# Side-chain choices for a minibinder against bacterial 8-oxo-dGTP diphosphatase

The binder covers a surface of bacterial 8-oxo-dGTP diphosphatase where an exposed strand edge runs beside a helix, forming a nonpolar patch with a charged rim. It is a 94-residue minibinder that presents its sheet to this patch. All structures and outcomes here come from computational prediction, not from measurement.

Target sequence: MKHYEVVAAVFTDEQDRIYCARRKNDGELASKWEFPGGKIEAGETSEEALIREIKEELSADIEVLDYITTVNHQYTSFKLTMHAYYTKIKKGNLVLSEHTGEKWLKRKDLMTLDWAPADIPIVEILMKNMG

Starting binder: MKNIEIELKEKFEQTATNNNGVLEFVVYEFEAKVGDDIYPVQMAFAKEGDEYEPKIGMTVGDRIKSFDPEIDDLLSDEEAKEFAEKLVKEFEEQ

Backbone model:
Amino acid sequence: MKHYEVVAAVFTDEQDRIYCARRKNDGELASKWEFPGGKIEAGETSEEALIREIKEELSADIEVLDYITTVNHQYTSFKLTMHAYYTKIKKGNLVLSEHTGEKWLKRKDLMTLDWAPADIPIVEILMKNMG
Amino acid sequence: MKNIEIELKEKFEQTATNNNGVLEFVVYEFEAKVGDDIYPVQMAFAKEGDEYEPKIGMTVGDRIKSFDPEIDDLLSDEEAKEFAEKLVKEFEEQ
Repeated sequence: MKHYEVVAAVFTDEQDRIYCARRKNDGELASKWEFPGGKIEAGETSEEALIREIKEELSADIEVLDYITTVNHQYTSFKLTMHAYYTKIKKGNLVLSEHTGEKWLKRKDLMTLDWAPADIPIVEILMKNMG
Repeated sequence: MKNIEIELKEKFEQTATNNNGVLEFVVYEFEAKVGDDIYPVQMAFAKEGDEYEPKIGMTVGDRIKSFDPEIDDLLSDEEAKEFAEKLVKEFEEQ
């Protein structure tokens, strides 16, 4: 059984809103919402992977901040381990390339989106840490 | 009164680890068919240590609900389905 190891970036703004990205409308998770990120490649640390993925997907240079959690999720055909970190934009603006939508939401409103299932534990942790 | 049909599409059991320990999650994805309309219903349940803190969200187009039901233990699959049907019925009566 395949096992993917991925990273996810949680951006916050000065109003403590959370950046949410909508997946493109193809594949099994079409149009689901997610925290941006991607697979860790051979030889990368989690931080290196996150920096690379955000540059590729959102055209931004980032600083990786505090670790949030590691989610272990079992899909029917594969296992997913996802490491989530708070992140900060160092240079540039977040500019969609593959995602079809974006929202900055207050923590209390996060569950108004149709999340990819593996991202839900991150959502719950973020909502529990509301001020 | 419209017919409501609830179908369990997926059930996910997950863990999340942080500096405080391991959180356990159960996520249900139901599909609600209400007359000719079909929409997803996601229900997430989280347990941290000895405490159980359910969070439930439901999205229908731009109409959304999020609430903290007073539930102090995990629901069985059938209980979760019944609760989802209750929520959909209440949502439709708004």

At the start, the binder's first strand pairs with the target's strand edge, with backbone hydrogen bonds from T15 to target N72 and from T17 to target T70. Binder L23, F25 and V27 lie against the helix, while E29 forms a salt bridge with target K32, and E48 and E53 do so with target K128. Below, residues belong to the binder unless marked as the target's.

## Mutant 1: A16→L/F25→M/G57→I

A16, in the first strand, lightly touches target T69, T70, V71, P121 and I125. F25 rests on target P121 and E124, and G57 grazes target M111.

The combination is predicted to impair binding, so the starting design remains the running best. The mutant cannot be placed reliably on the target. Crowding at the formerly small positions and loss of the aromatic ring are both possible causes.

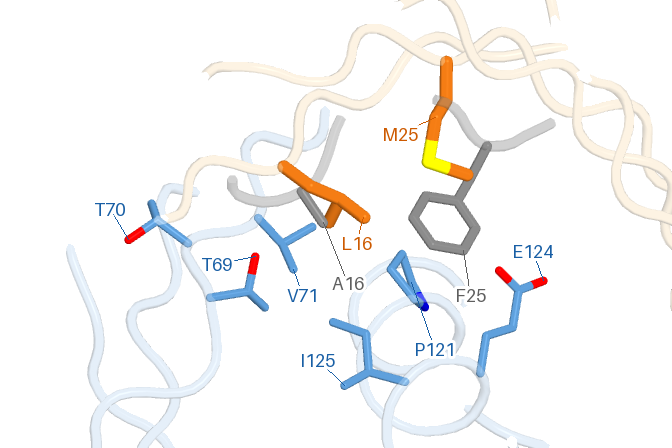
A16→L and F25→M near target V71, P121, E124 and I125, with old side chains in gray, new ones in orange and target residues in blue. Dashes in these pictures mark polar contacts in a single prediction; the text counts only contacts that most of the models share.

## Mutant 2: I64→L/S66→T

In the fifth strand, I64 lies against target T112 and S66 just reaches target M111.

Computed binding goes down, and the pair is dropped. Both substitutions are conservative, and without a dependable model of the complex the loss is unexplained.

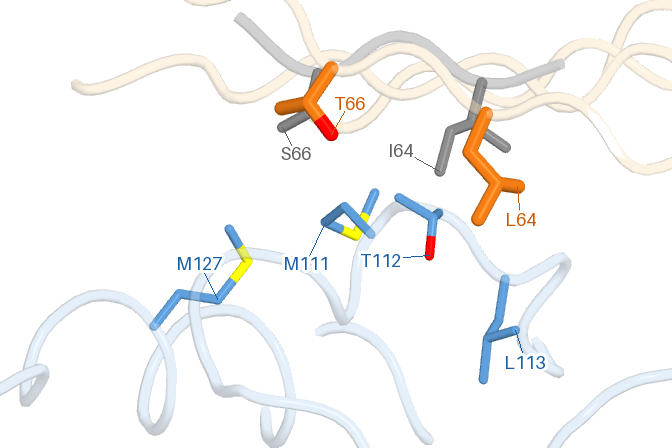
I64→L and S66→T beside target M111, T112, L113 and M127.

## Mutant 3: K55→E/S66→G

K55, in the fourth strand, leans on target E124, while S66 has marginal contact with target M111.

The result is a predicted loss, and the starting design stays. The binder's placement becomes uncertain. Glutamate may be repelled by target E124, and glycine may loosen the strand, but neither effect is isolated.

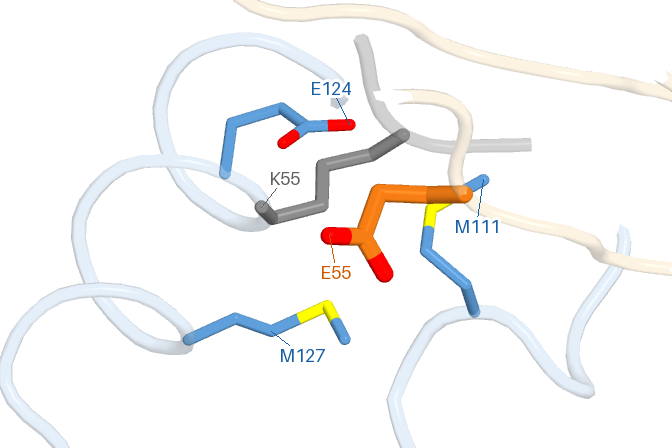
K55→E near target M111, E124 and M127.

## Mutant 4: E10→S/S66→Y

E10, in the first strand, has no consistent partner on the target, and S66 brushes target M111.

These substitutions are predicted to diminish binding and are discarded. No trustworthy arrangement emerges, so a poor fit for the much larger tyrosine is only a guess.

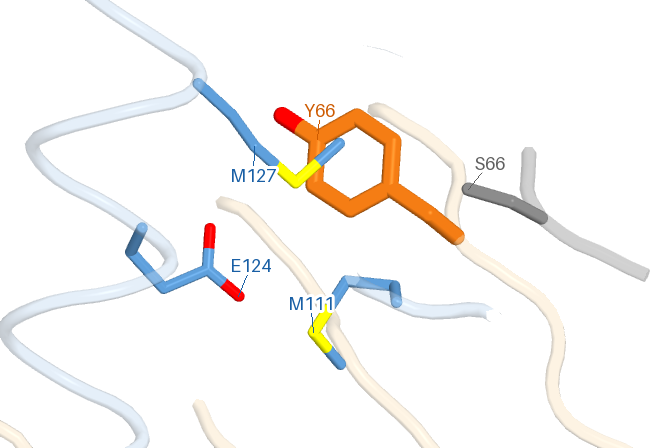
S66→Y near target M111, E124 and M127.

## Mutant 5: Q42→T/E53→D

Q42 reaches from the third strand to hydrogen-bond with the backbone of target W115. E53, in the fourth, forms a salt bridge with target K128.

Computed binding falls, leaving the running best unchanged. The modelled complex is too uncertain to read, though both side chains are shorter and might no longer reach their partners.

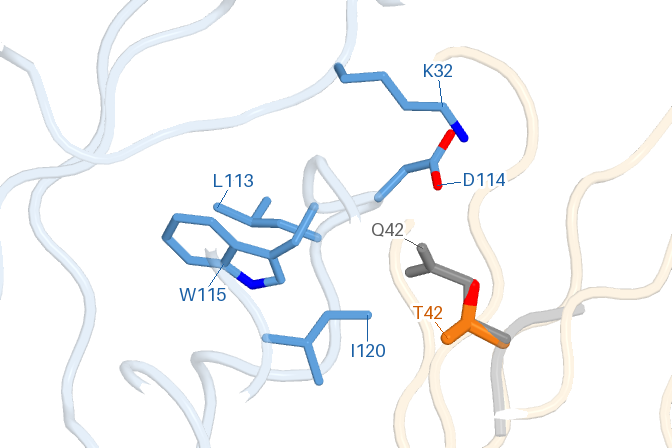
Q42→T near target K32, L113, D114, W115 and I120.

## Mutant 6: Q14→L/V27→A/P40→F

Q14, in the first strand, lies against target H73 and P121 and hydrogen-bonds to target H73 and the backbone of target P117. V27 meets target I120, and P40, in the third strand, skims target D114.

The set is predicted to improve binding and becomes the running best. L14 trades the hydrogen bonds for packing against target V71, H73, A118 and P121. A27 only grazes target P117 and I120, F40 finds no consistent partner, and E53 loses its salt bridge. Leucine plausibly suits this largely nonpolar site better than an amide, although the gain belongs to the whole set.

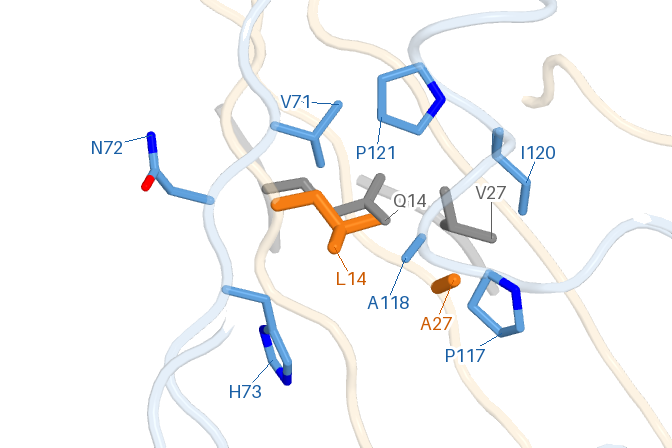
Q14→L and V27→A among target V71, H73, P117, A118, I120 and P121.

## Mutant 7: F12→A

The ring of F12, in the first strand, sits against target H73, Y75 and P117.

Removing it gives a predicted gain, and A12 is carried forward. Alanine keeps only faint contact with target H73 and P117, but L14 now meets target P117 and E10 forms a salt bridge with target K32. In this background, the ring may keep its neighbours from settling closer.

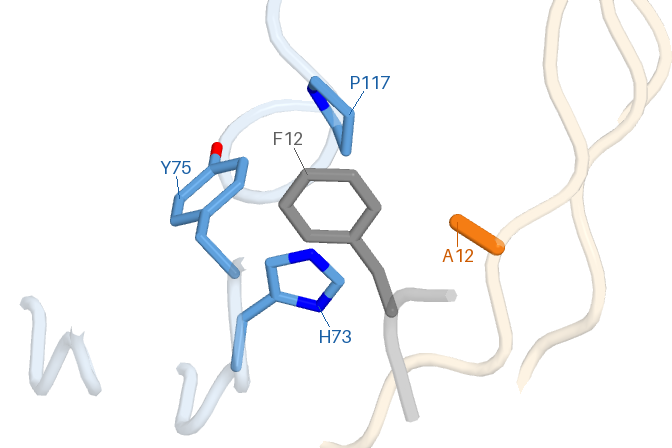
F12→A beside target H73, Y75 and P117.

## Mutant 8: L14→Q/F83→L

L14 nestles among target H73, P117, I120 and P121. F83, in the binder's helix, makes no lasting contact with the target.

Computed binding goes down sharply, and neither substitution is kept. Q14 recovers its hydrogen bonds to target H73 and the backbone of target P117, but lacks leucine's packing against target P117 and I120. L83 stays off the interface. The bonds probably do not repay the cost of burying an amide, though an indirect effect from the helix is possible.

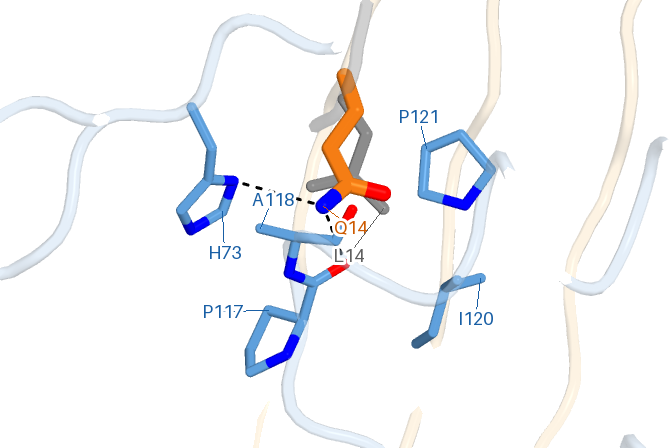
L14→Q among target H73, P117, A118, I120 and P121.

## Mutant 9: E10→Q/K65→H

E10 holds a salt bridge with target K32, while K65, in the fifth strand, lightly touches target T112.

The pair is predicted to impair binding and is set aside. Q10 lies against target P117 instead of pairing with the lysine, and H65 remains peripheral. Loss of the charge pair is the most visible candidate for the cause.

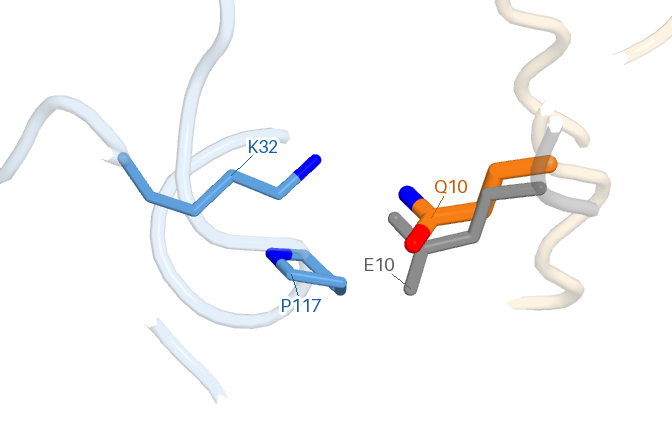
E10→Q near target K32 and P117.

## Mutant 10: A16→V

The methyl group of A16 rests on target V71, beside the backbone pairing between the two proteins.

This single substitution brings a large predicted loss, so alanine stays. Valine touches target P121 as well as V71, and Q42 gains contact with target L113 and D114. However, T17 loses its backbone hydrogen bond to target Y67, L23 leaves target I125, and T59 loses its bond to target T112. E10 also approaches the like-charged target D114. The branched side chain seems to act as a wedge, disturbing contacts well beyond its own site.

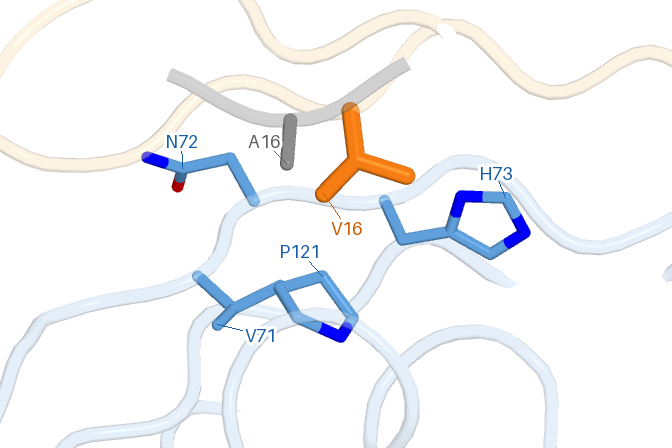
A16→V near target V71, N72, H73 and P121, with the old binder laid onto the new pose.

## Mutant 11: E29→D/I64→R

E29, in the second strand, pairs with target K32 and sits near the acidic target D114. I64 lies against target D109 and T112.

Together these are predicted to diminish binding greatly, and the running best stands. D29 keeps the same charged neighbours, while R64 hydrogen-bonds to the backbone of target M111 and contacts target T112 and L113. The binder shifts, gaining some contacts but separating E10 from target K32, L14 from target I120 and A16 from target V71. Accommodating the long arginine may pull the first strand out of position, though the shorter aspartate could contribute.

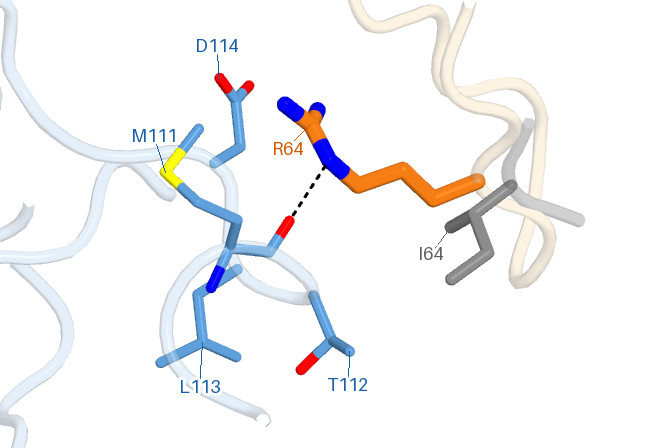
I64→R near target M111, T112, L113 and D114, with the old binder superposed on the new pose.

## Mutant 12: A12→F/A44→V

A12 makes glancing contact with target H73 and P117. A44, in the third strand, meets target M111 and E124.

The pair is predicted to boost binding strongly and becomes the running best. V44 spans target M111 and I120, and the restored F12 rests on target P117. F40 now reaches target L113, A46 meets target E124, and Q42 hydrogen-bonds to the backbone of target M111. The E10 salt bridge disappears, as do the contacts of L14 with target H73 and A16 with target V71.

Valine favors strands and probably fills a nonpolar gap here. Since removing F12 helped in mutant 7, either valine drives this gain or the ring's value depends on its surroundings.

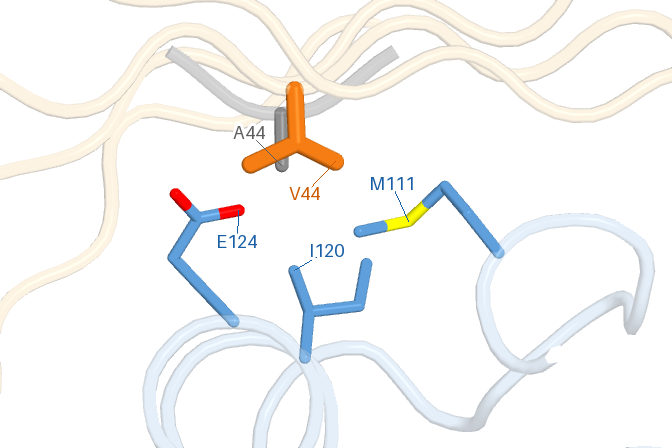
A44→V beside target M111, I120 and E124.

## Mutant 13: K55→F/V60→K

K55 now lies along target M127. V60, in the same strand, has no regular contact with the target.

A large predicted loss follows, and both substitutions are dropped. F55 contacts target E124, M127 and K128, and E53 regains its salt bridge, but F40 leaves target L113 and E48 comes close to target E124. Removing a positive charge near these acids may outweigh the added packing. K60 stays off the interface but could destabilize the sheet.

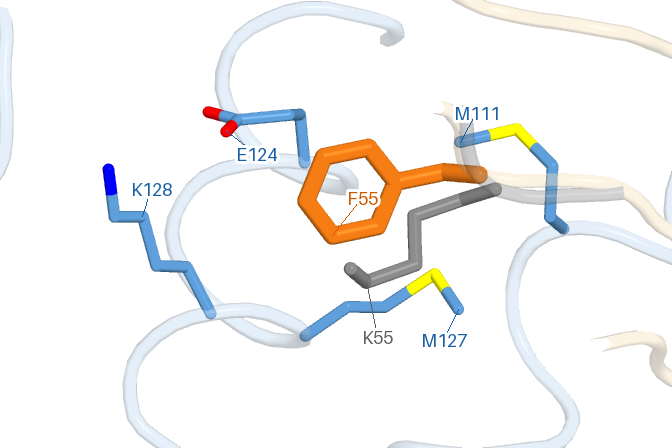
K55→F near target M111, E124, M127 and K128.

## Mutant 14: F25→Y/T59→S

F25, in the second strand, covers target P121 and E124. T59, in the fourth, hydrogen-bonds to the backbone of target T112.

Computed binding goes up, and both substitutions join the running best. Y25 preserves the ring's contacts and adds a hydrogen bond to target E124, while S59 only brushes target T112. K55 forms a salt bridge with target E124, although E48 also draws near that acid, and A16 returns to target V71. The tyrosine hydroxyl is the likelier source of the gain, since it adds a polar partner without sacrificing packing, but it is not tested alone.

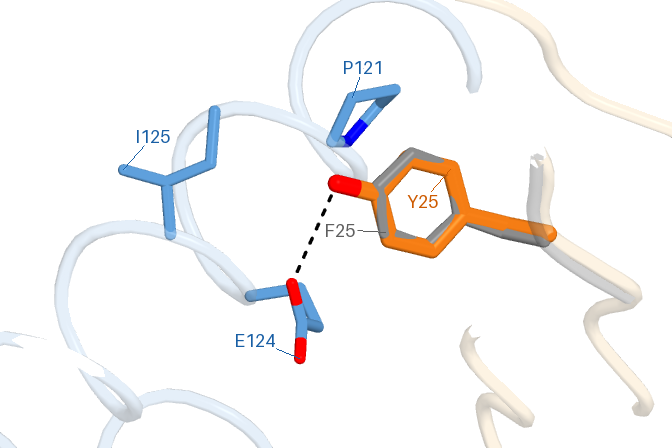
F25→Y beside target P121, E124 and I125.

## Mutant 15: F12→Q/A27→G

F12 rests on target P117, and A27, in the adjacent strand, just reaches target I120.

The mutant is predicted to impair binding severely and is not kept. Q12 contacts target H73 instead, G27 has no stable partner, and the salt bridge between K55 and target E124 is lost. Uncovering the proline and putting a flexible glycine in the sheet could each be costly.

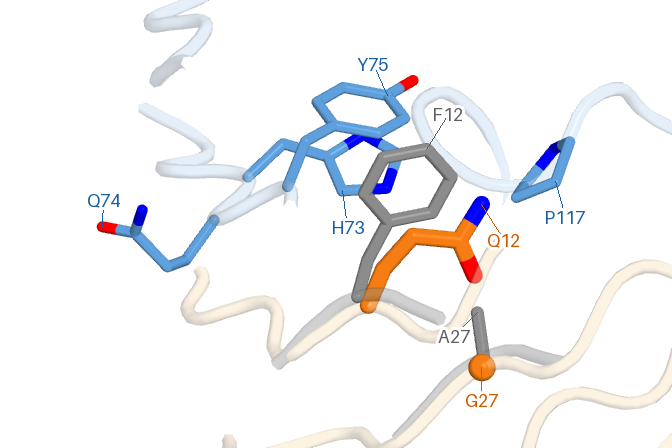
F12→Q and A27→G with target H73, Q74, Y75 and P117, the old binder overlaid on the new pose.

## Mutant 16: T15→W/N19→F

T15 lightly touches target V71 and N72, while N19, in the loop after the first strand, grazes target Y67.

Predicted binding is essentially unchanged, so the running best stays. W15 makes only glancing contact with target V71, N72 and P121, and F19 settles against target Y67. The rings probably remain too exposed to add much.

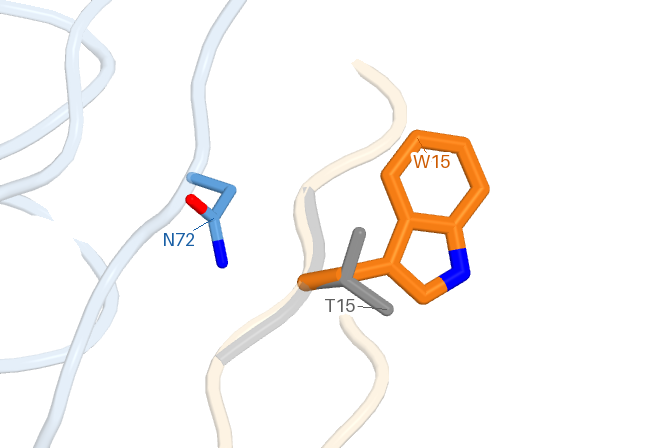
T15→W beside target N72.

## Mutant 17: L14→Q/V44→A/V88→I

L14 sits against target P117, I120 and P121, and V44 against target M111 and I120. V88, in the helix, lies outside the interface.

Computed binding drops steeply, and the set is discarded. Q14 remakes its earlier hydrogen bonds, A44 keeps target M111 but loses target I120, and I88 has no steady partner. F12 gains target H73 and A27 gains target I120, while A16 leaves target P121 and F40 leaves target T112 and L113. Thinner nonpolar coverage from positions 14 and 44 is a likely cause.

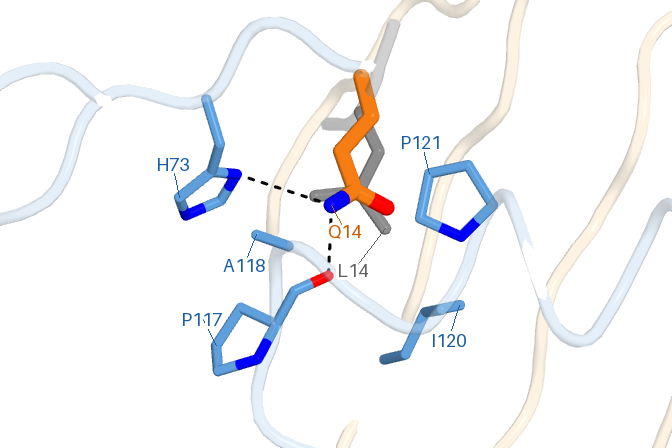
L14→Q with target H73, P117, A118, I120 and P121.

## Mutant 18: L14→Q/E85→K

L14 covers target P117, I120 and P121, whereas E85, in the helix, has no persistent contact with the target.

The predicted loss is large, and the running best is retained. Q14 again bonds to target H73 and the backbone of target P117, F12 picks up target I120, and K85 stays off the interface. L14→Q has now fared badly with three different sets of companions, which points to glutamine as the shared cause.

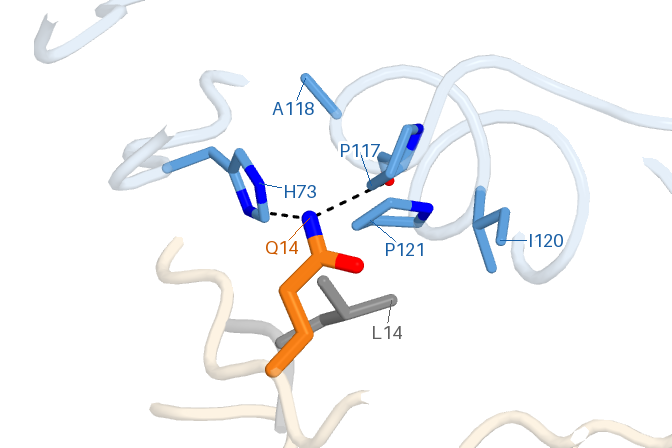
L14→Q against target H73, P117, A118, I120 and P121.

## The resulting design and what the target wants

The overall best is mutant 14, with a large predicted gain over the start. It carries Q14→L/F25→Y/V27→A/P40→F/A44→V/T59→S, with position 12 back at its original phenylalanine.

Final binder: MKNIEIELKEKFELTATNNNGVLEYVAYEFEAKVGDDIYFVQMVFAKEGDEYEPKIGMSVGDRIKSFDPEIDDLLSDEEAKEFAEKLVKEFEEQ

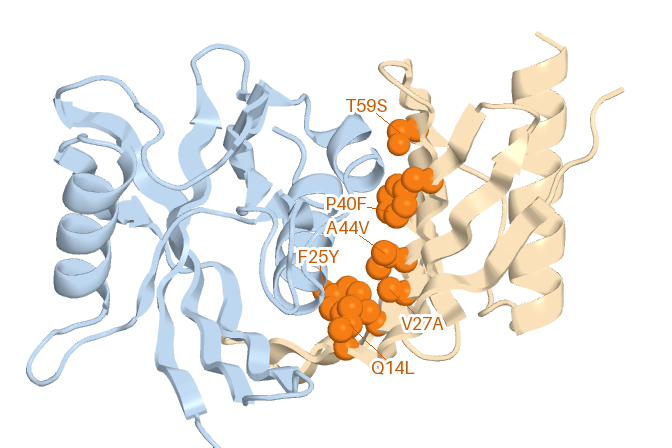
The whole final complex, with the target in pale blue, the binder in pale orange and side chains that differ from the start as orange spheres.

The predictions favor a sheet that pairs with the target's strand edge through the backbone of T17 and covers target M111, P117, I120 and P121 with well-fitted nonpolar side chains. Leucine at 14 has the most consistent support, followed by valine at 44, though neither is tested alone. Position 16 does best small, as even valine is poorly tolerated. Phenylalanine at 12 covers target P117 in the final model, but its value appears to depend on its neighbours.

Around that centre, the favored design meets target E124 with a tyrosine at 25 and a lysine at 55, and target K32 and K128 with glutamates at 29 and 48. Q42 hydrogen-bonds to the target's backbone, while F40 and I64 give nonpolar cover around target T112.

The predictions argue against glutamine at 14, despite its hydrogen bonds, and against added bulk at 16. Less directly, because the evidence comes from combined substitutions, they discourage removing the positive charge at 55, placing arginine at 64 and introducing glycine into the strands. Aromatic rings added together at 15 and 19 bring no predicted benefit.